Substitutions in a nanobody against arsenate reductase ArsC

The target is bacterial arsenate reductase ArsC: MPGAPRVLFVCVENSCRSQLAEAFAIIHGDSMIEAKSAGSQPAGAINPKAAESMRELGYDLRSHRSKPLSSVLDTDYDIVVSMGCGDDLAAIRTEEVVTWDIPDPKQMNIDDFREVRDLIESQVKSLIAELSRGEEIED

The starting nanobody, numbered sequentially along its chain: DVQLQASGGGSVQAGGSLRLSCVASQNLSIFFSLGWYRQVPGSQRERVALIAGKFTEYAGSVEGRFTISRDNAKNSIYLQMNNLKPEDSAVYYCRAESIRPYWGQGTQVTVSS

Computed backbone of the complex, before any changes:
Amino acid sequence: MPGAPRVLFVCVENSCRSQLAEAFAIIHGDSMIEAKSAGSQPAGAINPKAAESMRELGYDLRSHRSKPLSSVLDTDYDIVVSMGCGDDLAAIRTEEVVTWDIPDPKQMNIDDFREVRDLIESQVKSLIAELSRGEEIED
Amino acid sequence: DVQLQASGGGSVQAGGSLRLSCVASQNLSIFFSLGWYRQVPGSQRERVALIAGKFTEYAGSVEGRFTISRDNAKNSIYLQMNNLKPEDSAVYYCRAESIRPYWGQGTQVTVSS
Repeated sequence: MPGAPRVLFVCVENSCRSQLAEAFAIIHGDSMIEAKSAGSQPAGAINPKAAESMRELGYDLRSHRSKPLSSVLDTDYDIVVSMGCGDDLAAIRTEEVVTWDIPDPKQMNIDDFREVRDLIESQVKSLIAELSRGEEIED
Repeated sequence: DVQLQASGGGSVQAGGSLRLSCVASQNLSIFFSLGWYRQVPGSQRERVALIAGKFTEYAGSVEGRFTISRDNAKNSIYLQMNNLKPEDSAVYYCRAESIRPYWGQGTQVTVSS
């Protein structure tokens, strides 16, 4: 049996959008995907609004870390999702690269931030559902 | 399967207006984001306008002149282009994204001075 698909979420700082995506992949993915995140220029800290907005959903982002791309190079990925990062991802081994056009919520007020969080949750759930349908077809 | 058909391009003089249309084969509600891109030969496609959820974004070069909109009942995405300049000449492509992007075939816009 093939293992669960491996997904990497990347943004510039790995403090906001990609951290939210990884968190939702953990919350909703169960055994259906293996997810990591990284930044092309990691901030070294989690965005406070990201942490607060996820705490409202019962998830503690303080267990996450802002990480460089170099920390995730030892894995072959099925898909890399770029979330507003314009940097060259050529060093990452992957079957596919996609870009999700997601507004940068860093400077938004908390209400607008929550709406971007919810957009990211919806997109991650759709990704999981697509990967689950592919497995069902093959099985 | 998602298909996008773009139309509405043409030739106009500088200062003129055009409205591009893009019809999707599926309800627009299945898409995370909707957008318009343009490409001049020899260059990469550049994003011109984006709708994602309630948010819209524009390239700085077109802000104030272009407006992206959608009509869910007609499964259609629009780009209203006002005060056109010769540098706006390009092939314009609509893009709709769910997990992966879908692209229209493009429509040519030519702005003469």

Every structure and effect described here comes from computer prediction rather than measurement.

In which direction, if any, does predicted binding change for the L50H, K54Y, I99V mutant?

Result: It deteriorates sharply. In the starting nanobody, L50 rests against target D101, K54 forms a salt bridge with target D112, and I99 lies against target S126, L127 and E130. The mutant has no reliable docked position, so the loss cannot be traced to one substitution. The starting sequence remains the working design.

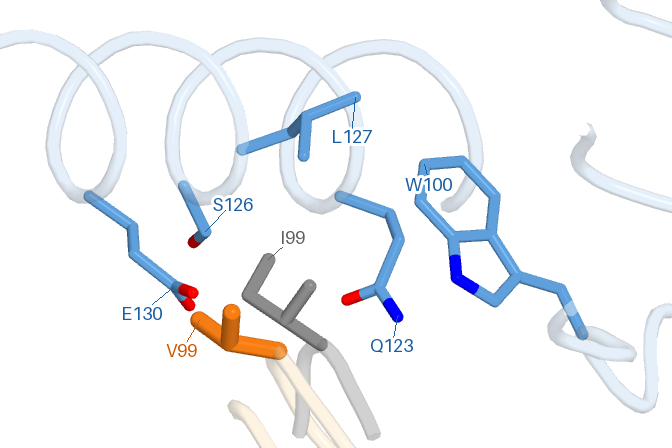
I99V laid onto the earlier design's pose near target W100, S126, L127 and E130, with the old side chain gray, the new one orange and target residues blue. Here and below, any dashes link polar atoms that lie close in one sampled model; the text follows the consensus of the predictions, so the two can differ.

Is A52N good or bad for predicted binding?

Result: Very bad. Binder A52, in CDR2, sits against target P103, and with asparagine there the complex cannot be modelled with confidence. A polar amide probably suits the nonpolar proline ring poorly. The substitution is dropped.

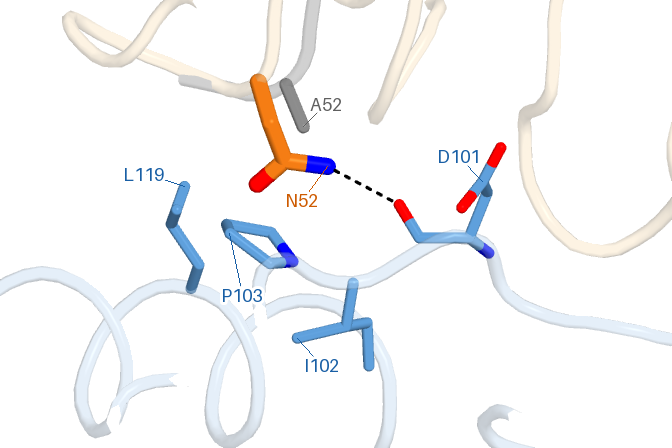
A52N beside target D101, I102, P103 and L119.

What does the pair S33D, K54E do to predicted affinity?

Result: It lowers it greatly. Binder S33 only grazes target D101, while K54 pairs with target D112 and leans on E115. The mutant finds no dependable pose. Both substitutions put negative charge near target acids, so repulsion is plausible, though neither is tested alone. Neither is kept.

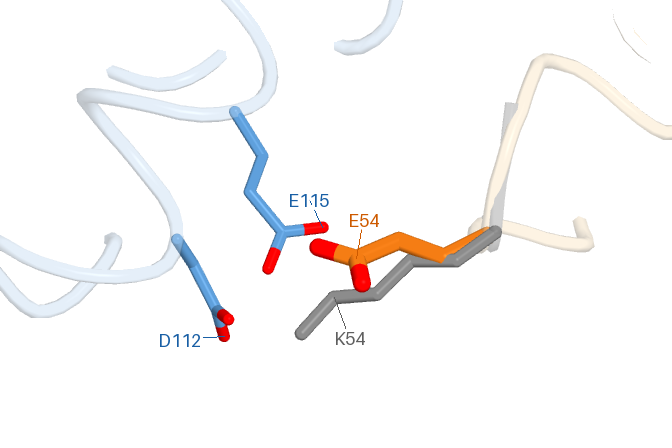
K54E laid onto the earlier design's pose, with target D112 and E115.

What is the predicted binding consequence of R95M?

Result: Reduced binding. Binder R95, in CDR3, forms a salt bridge with target D101 and a hydrogen bond to the backbone of target T99. Uncharged methionine makes neither and merely brushes D101, which likely explains the loss. Arginine stays.

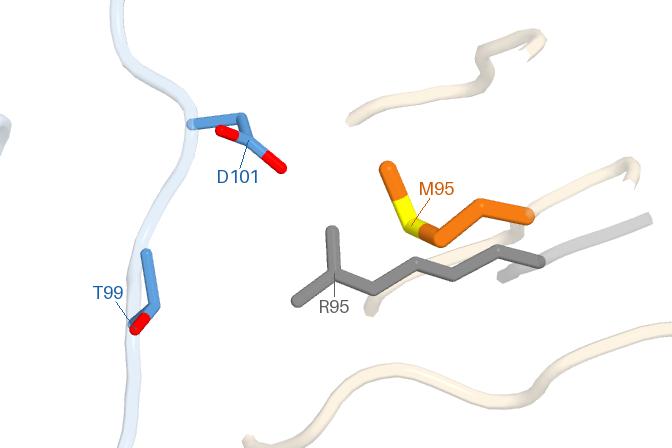
R95M with target T99 and D101.

Which way does predicted affinity move with F32L, G53I and R95Y?

Result: Steeply downward. Binder F32 lies against target I102, L119 and Q123, G53 just reaches target L119, and R95 pairs with target D101. No trustworthy pose emerges for the mutant. Losing the arginine probably contributes, as it does alone, but the smaller residue at 32 and the bulkier one at 53 may add to the damage. All are discarded.

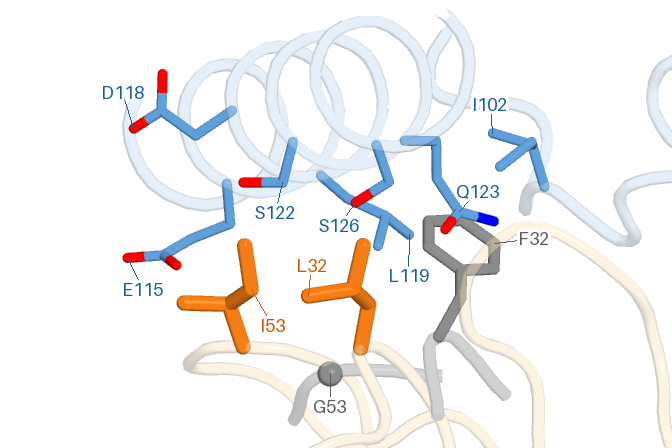
F32L and G53I near target I102, L119, S122 and Q123.

Is the A52V, E97N, S98W mutant predicted to bind worse?

Result: No, better. Binder V52 keeps the contact with target P103. E97N gives up packing on target W100 and a hydrogen bond to the backbone of D101, leaving only a light touch on T99, but it also removes a negative charge close to D101. Binder W98 retains a backbone hydrogen bond to target Q123 and adds contact with S126. Elsewhere, binder F32 gains target W100 and D101, while binder Y37 loses its hydrogen bond to D101.

Less repulsion and more buried surface could both help, although their shares cannot be separated. This mutant becomes the working design.

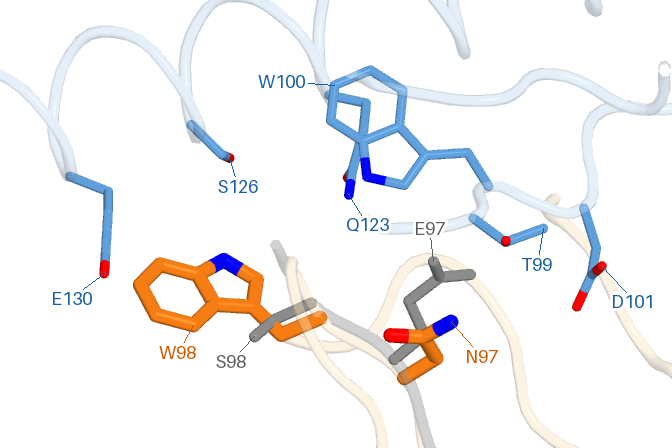
E97N and S98W with target T99, W100, D101, Q123 and S126.

In which direction, if any, does predicted binding change with S29P and W98F?

Result: It improves greatly. Binder position 29, in CDR1, makes no lasting target contact before or after. Binder F98 nestles against target W100, Q123, S126 and L127, and its backbone hydrogen bond moves from Q123 to W100. Binder F31 now meets target S122 and Q123, with a backbone hydrogen bond to Q123, while F32 leaves target W100, D101 and I102.

The smaller ring may fit better between the target's strand and helix, and proline may reshape CDR1, but neither effect is isolated. Both substitutions join the working design.

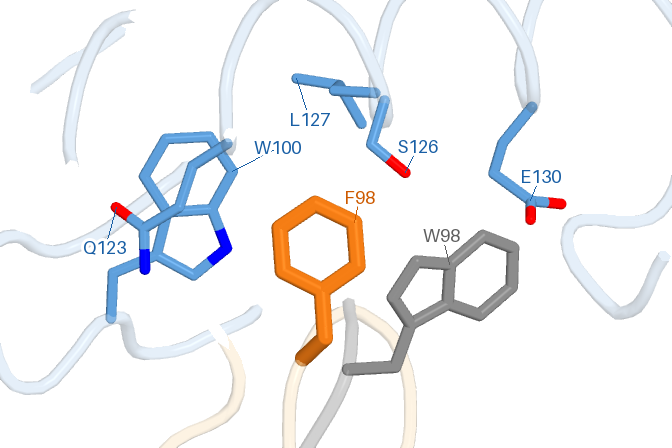
W98F among target W100, Q123, S126, L127 and E130.

Is the combination I30Q, G53N, F98L good or bad for predicted binding?

Result: Bad. Binder positions 30 and 53 only skim target L119, before and after. Binder L98 keeps target W100 and Q123 but loses S126 and L127. Binder I99 picks up L127, and contact with target L119 passes from binder F55 to V52. Leucine may fill the space less fully than phenylalanine, though the other substitutions could also matter. The working design is unchanged.

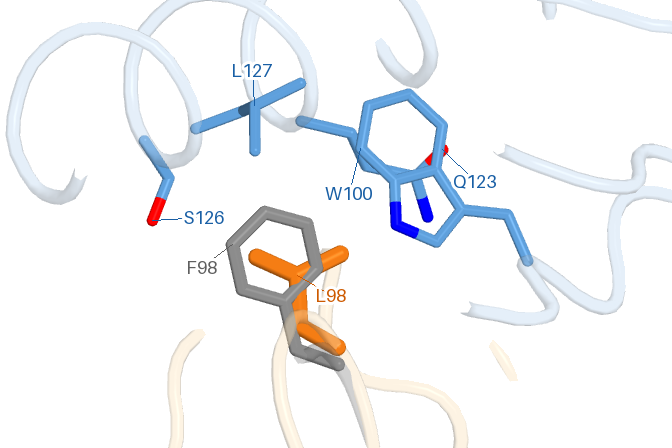
F98L with target W100, Q123, S126 and L127.

What does R100S do to predicted affinity?

Result: It leaves it about the same. Binder R100 forms salt bridges with target E96 and E130 in the starting complex, but has no persistent contact in the working design, and serine has none either. Binder I99 gains contact with target V98, to no evident benefit. The arginine appears dispensable in this pose, but with no gain from replacing it, it stays.

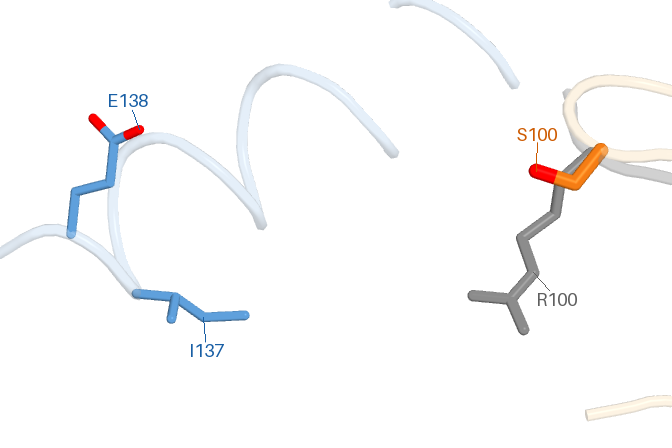
R100S with target I137 and E138.

What is the predicted binding consequence of F31L with K54N?

Result: Greatly reduced binding. Binder F31 covers target S122, Q123 and S126 and makes a backbone hydrogen bond to Q123, whereas leucine retains only S122. Binder K54 now forms salt bridges with both target D112 and E115, whereas neutral asparagine scarcely reaches E115. Binder F98 also loses its hydrogen bond to target W100. Either the lost ring or the lost charge could account for the decline, and neither substitution is kept.

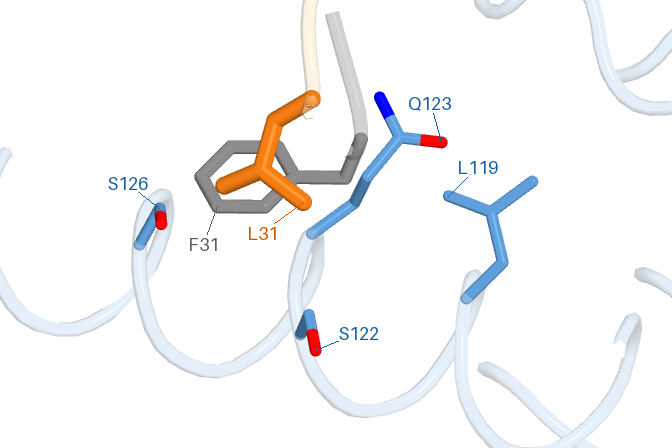
F31L beside target L119, S122, Q123 and S126.

Which way does predicted affinity move with I99L?

Result: Upward. In the working design, binder I99 only brushes target E96, V98, L127 and E130. Leucine settles against E130. It branches farther from the backbone than isoleucine does, which may let it lie better along the glutamate's carbon chain. As the sole substitution, I99L earns the credit and enters the working design.

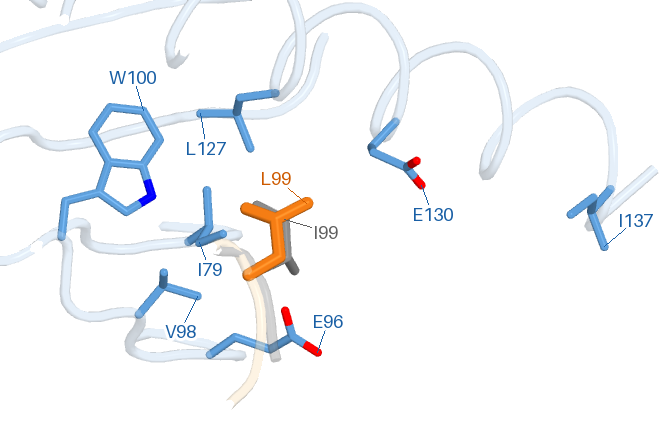
I99L near target E96, V98, L127 and E130.

Is the F55I, N97D, F98V mutant predicted to bind worse?

Result: Yes, far worse. Binder F55 spans target P103, M108, D112, E115, V116 and L119. Binder N97 by now hydrogen bonds to target D101 and the T99 backbone, and F98 lies against target W100, Q123 and S126. The mutant cannot be placed reliably. Shrinking two aromatic side chains and restoring an acid beside D101 are all plausible causes. None is carried forward.

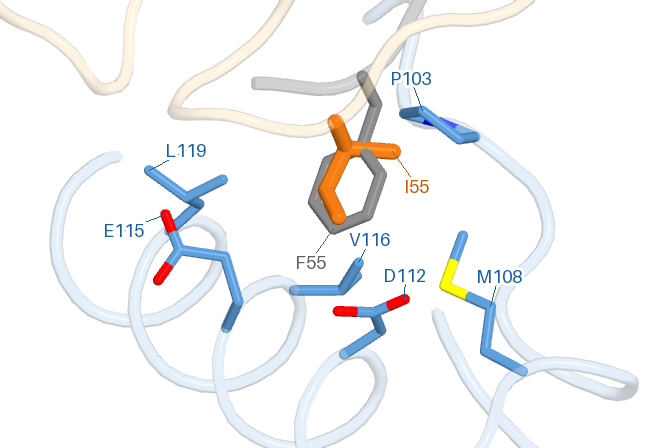
F55I with target P103, M108, D112, E115, V116 and L119.

In which direction, if any, does predicted binding change with F31Q, V52W and K54N?

Result: It deteriorates sharply. Binder W52 extends from target P103 to I102, V116, L119, I120 and Q123, hydrogen bonding to the last. Binder Q31 makes hydrogen bonds to target S122 and S126. However, the ring at 31 is gone, N54 again forfeits both salt bridges, and binder F55 loses target P103, which L50 now touches.

The new contacts evidently do not compensate, and the tryptophan may itself crowd F55. The working design stands.

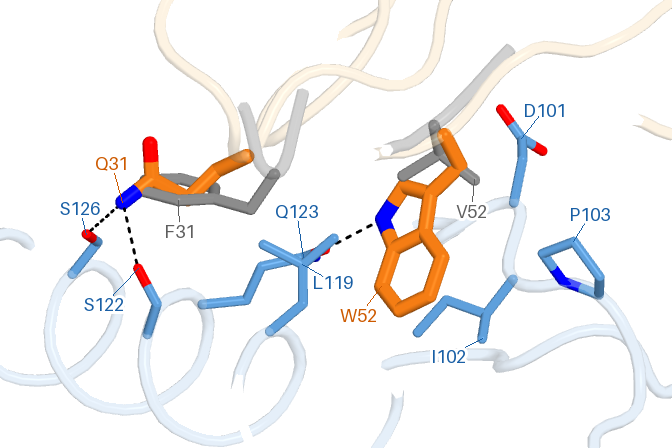
V52W and F31Q with target I102, P103, L119, S122, Q123 and S126.

Is V52A with F55L good or bad for predicted binding?

Result: Very bad. Binder A52 still touches target P103, but L55 keeps only M108, D112 and E115, losing P103, V116 and L119. The nanobody shifts: F31 leaves target S122 and Q123, F32 takes up Q123, and S33 and Y37 gain hydrogen bonds to target D101. Alanine at 52 supports a pose in the starting design, so the lost ring at 55 is the likelier cause, though it is not isolated. Both substitutions are set aside.

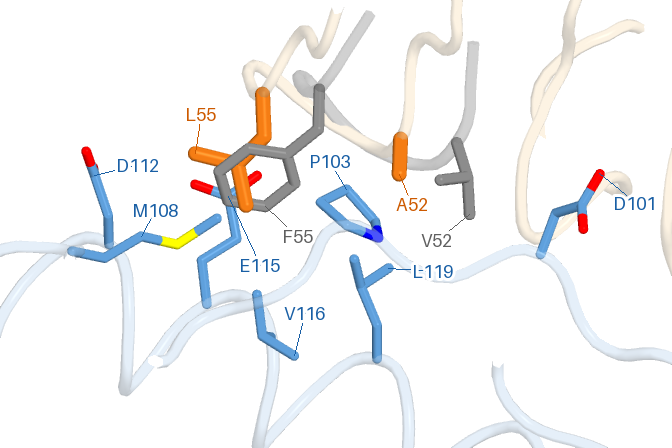
F55L and V52A with target P103, M108, D112, E115, V116 and L119.

What do I30Y, F31L and L99K together do to predicted affinity?

Result: They lower it greatly. Binder Y30 lacks even the slight contact of I30 with target L119. Binder L31 only grazes target L119 and S122, giving up the phenylalanine's hold on the helix. Binder K99 forms no salt bridge with target E130, despite the opposite charge, and loses leucine's close packing. Binder F98 also lets go of target W100. F31L again accompanies a large loss, which points to it without proving it responsible. None is kept.

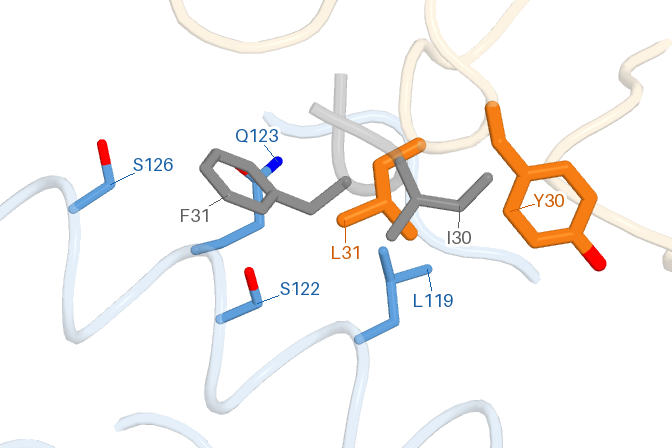
F31L and I30Y near target L119, S122, Q123 and S126.

The best design overall carries S29P, A52V, E97N, S98F and I99L. It has a confidently modelled interface and is predicted to bind far better than the start.

Its sequence is: DVQLQASGGGSVQAGGSLRLSCVASQNLPIFFSLGWYRQVPGSQRERVALIVGKFTEYAGSVEGRFTISRDNAKNSIYLQMNNLKPEDSAVYYCRANFLRPYWGQGTQVTVSS

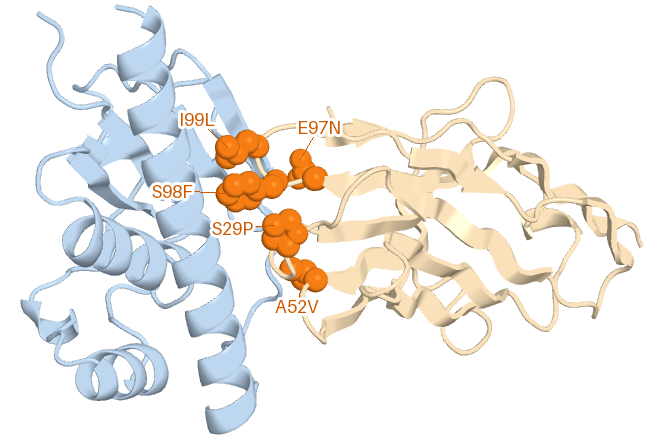
The whole final complex, with the target pale blue, the binder pale orange and side chains that differ from the start as orange spheres.

Against ArsC, the predictions favor phenylalanine at three binder positions: F55 over target P103, M108, V116 and L119, F98 against target W100, Q123 and S126, and F31 along target S122, Q123 and S126. Every mutant that replaces one of these rings fares worse, although each carries other substitutions too. The predictions also favor a compact nonpolar residue at binder 52, beside target P103, and leucine over isoleucine at binder 99, against target E130.

The target's acids call for positive or neutral polar partners. Binder K54 pairs with target D112 and E115, while binder R95 and framework R47 pair with target D101, supported by hydrogen bonds from binder S33 and N97. Binder position 100 appears to matter little. The predictions argue against removing the positive charge at 54 or 95, placing acids near these target residues, putting asparagine at 52, or giving up established aromatic packing and salt bridges merely to add contacts elsewhere.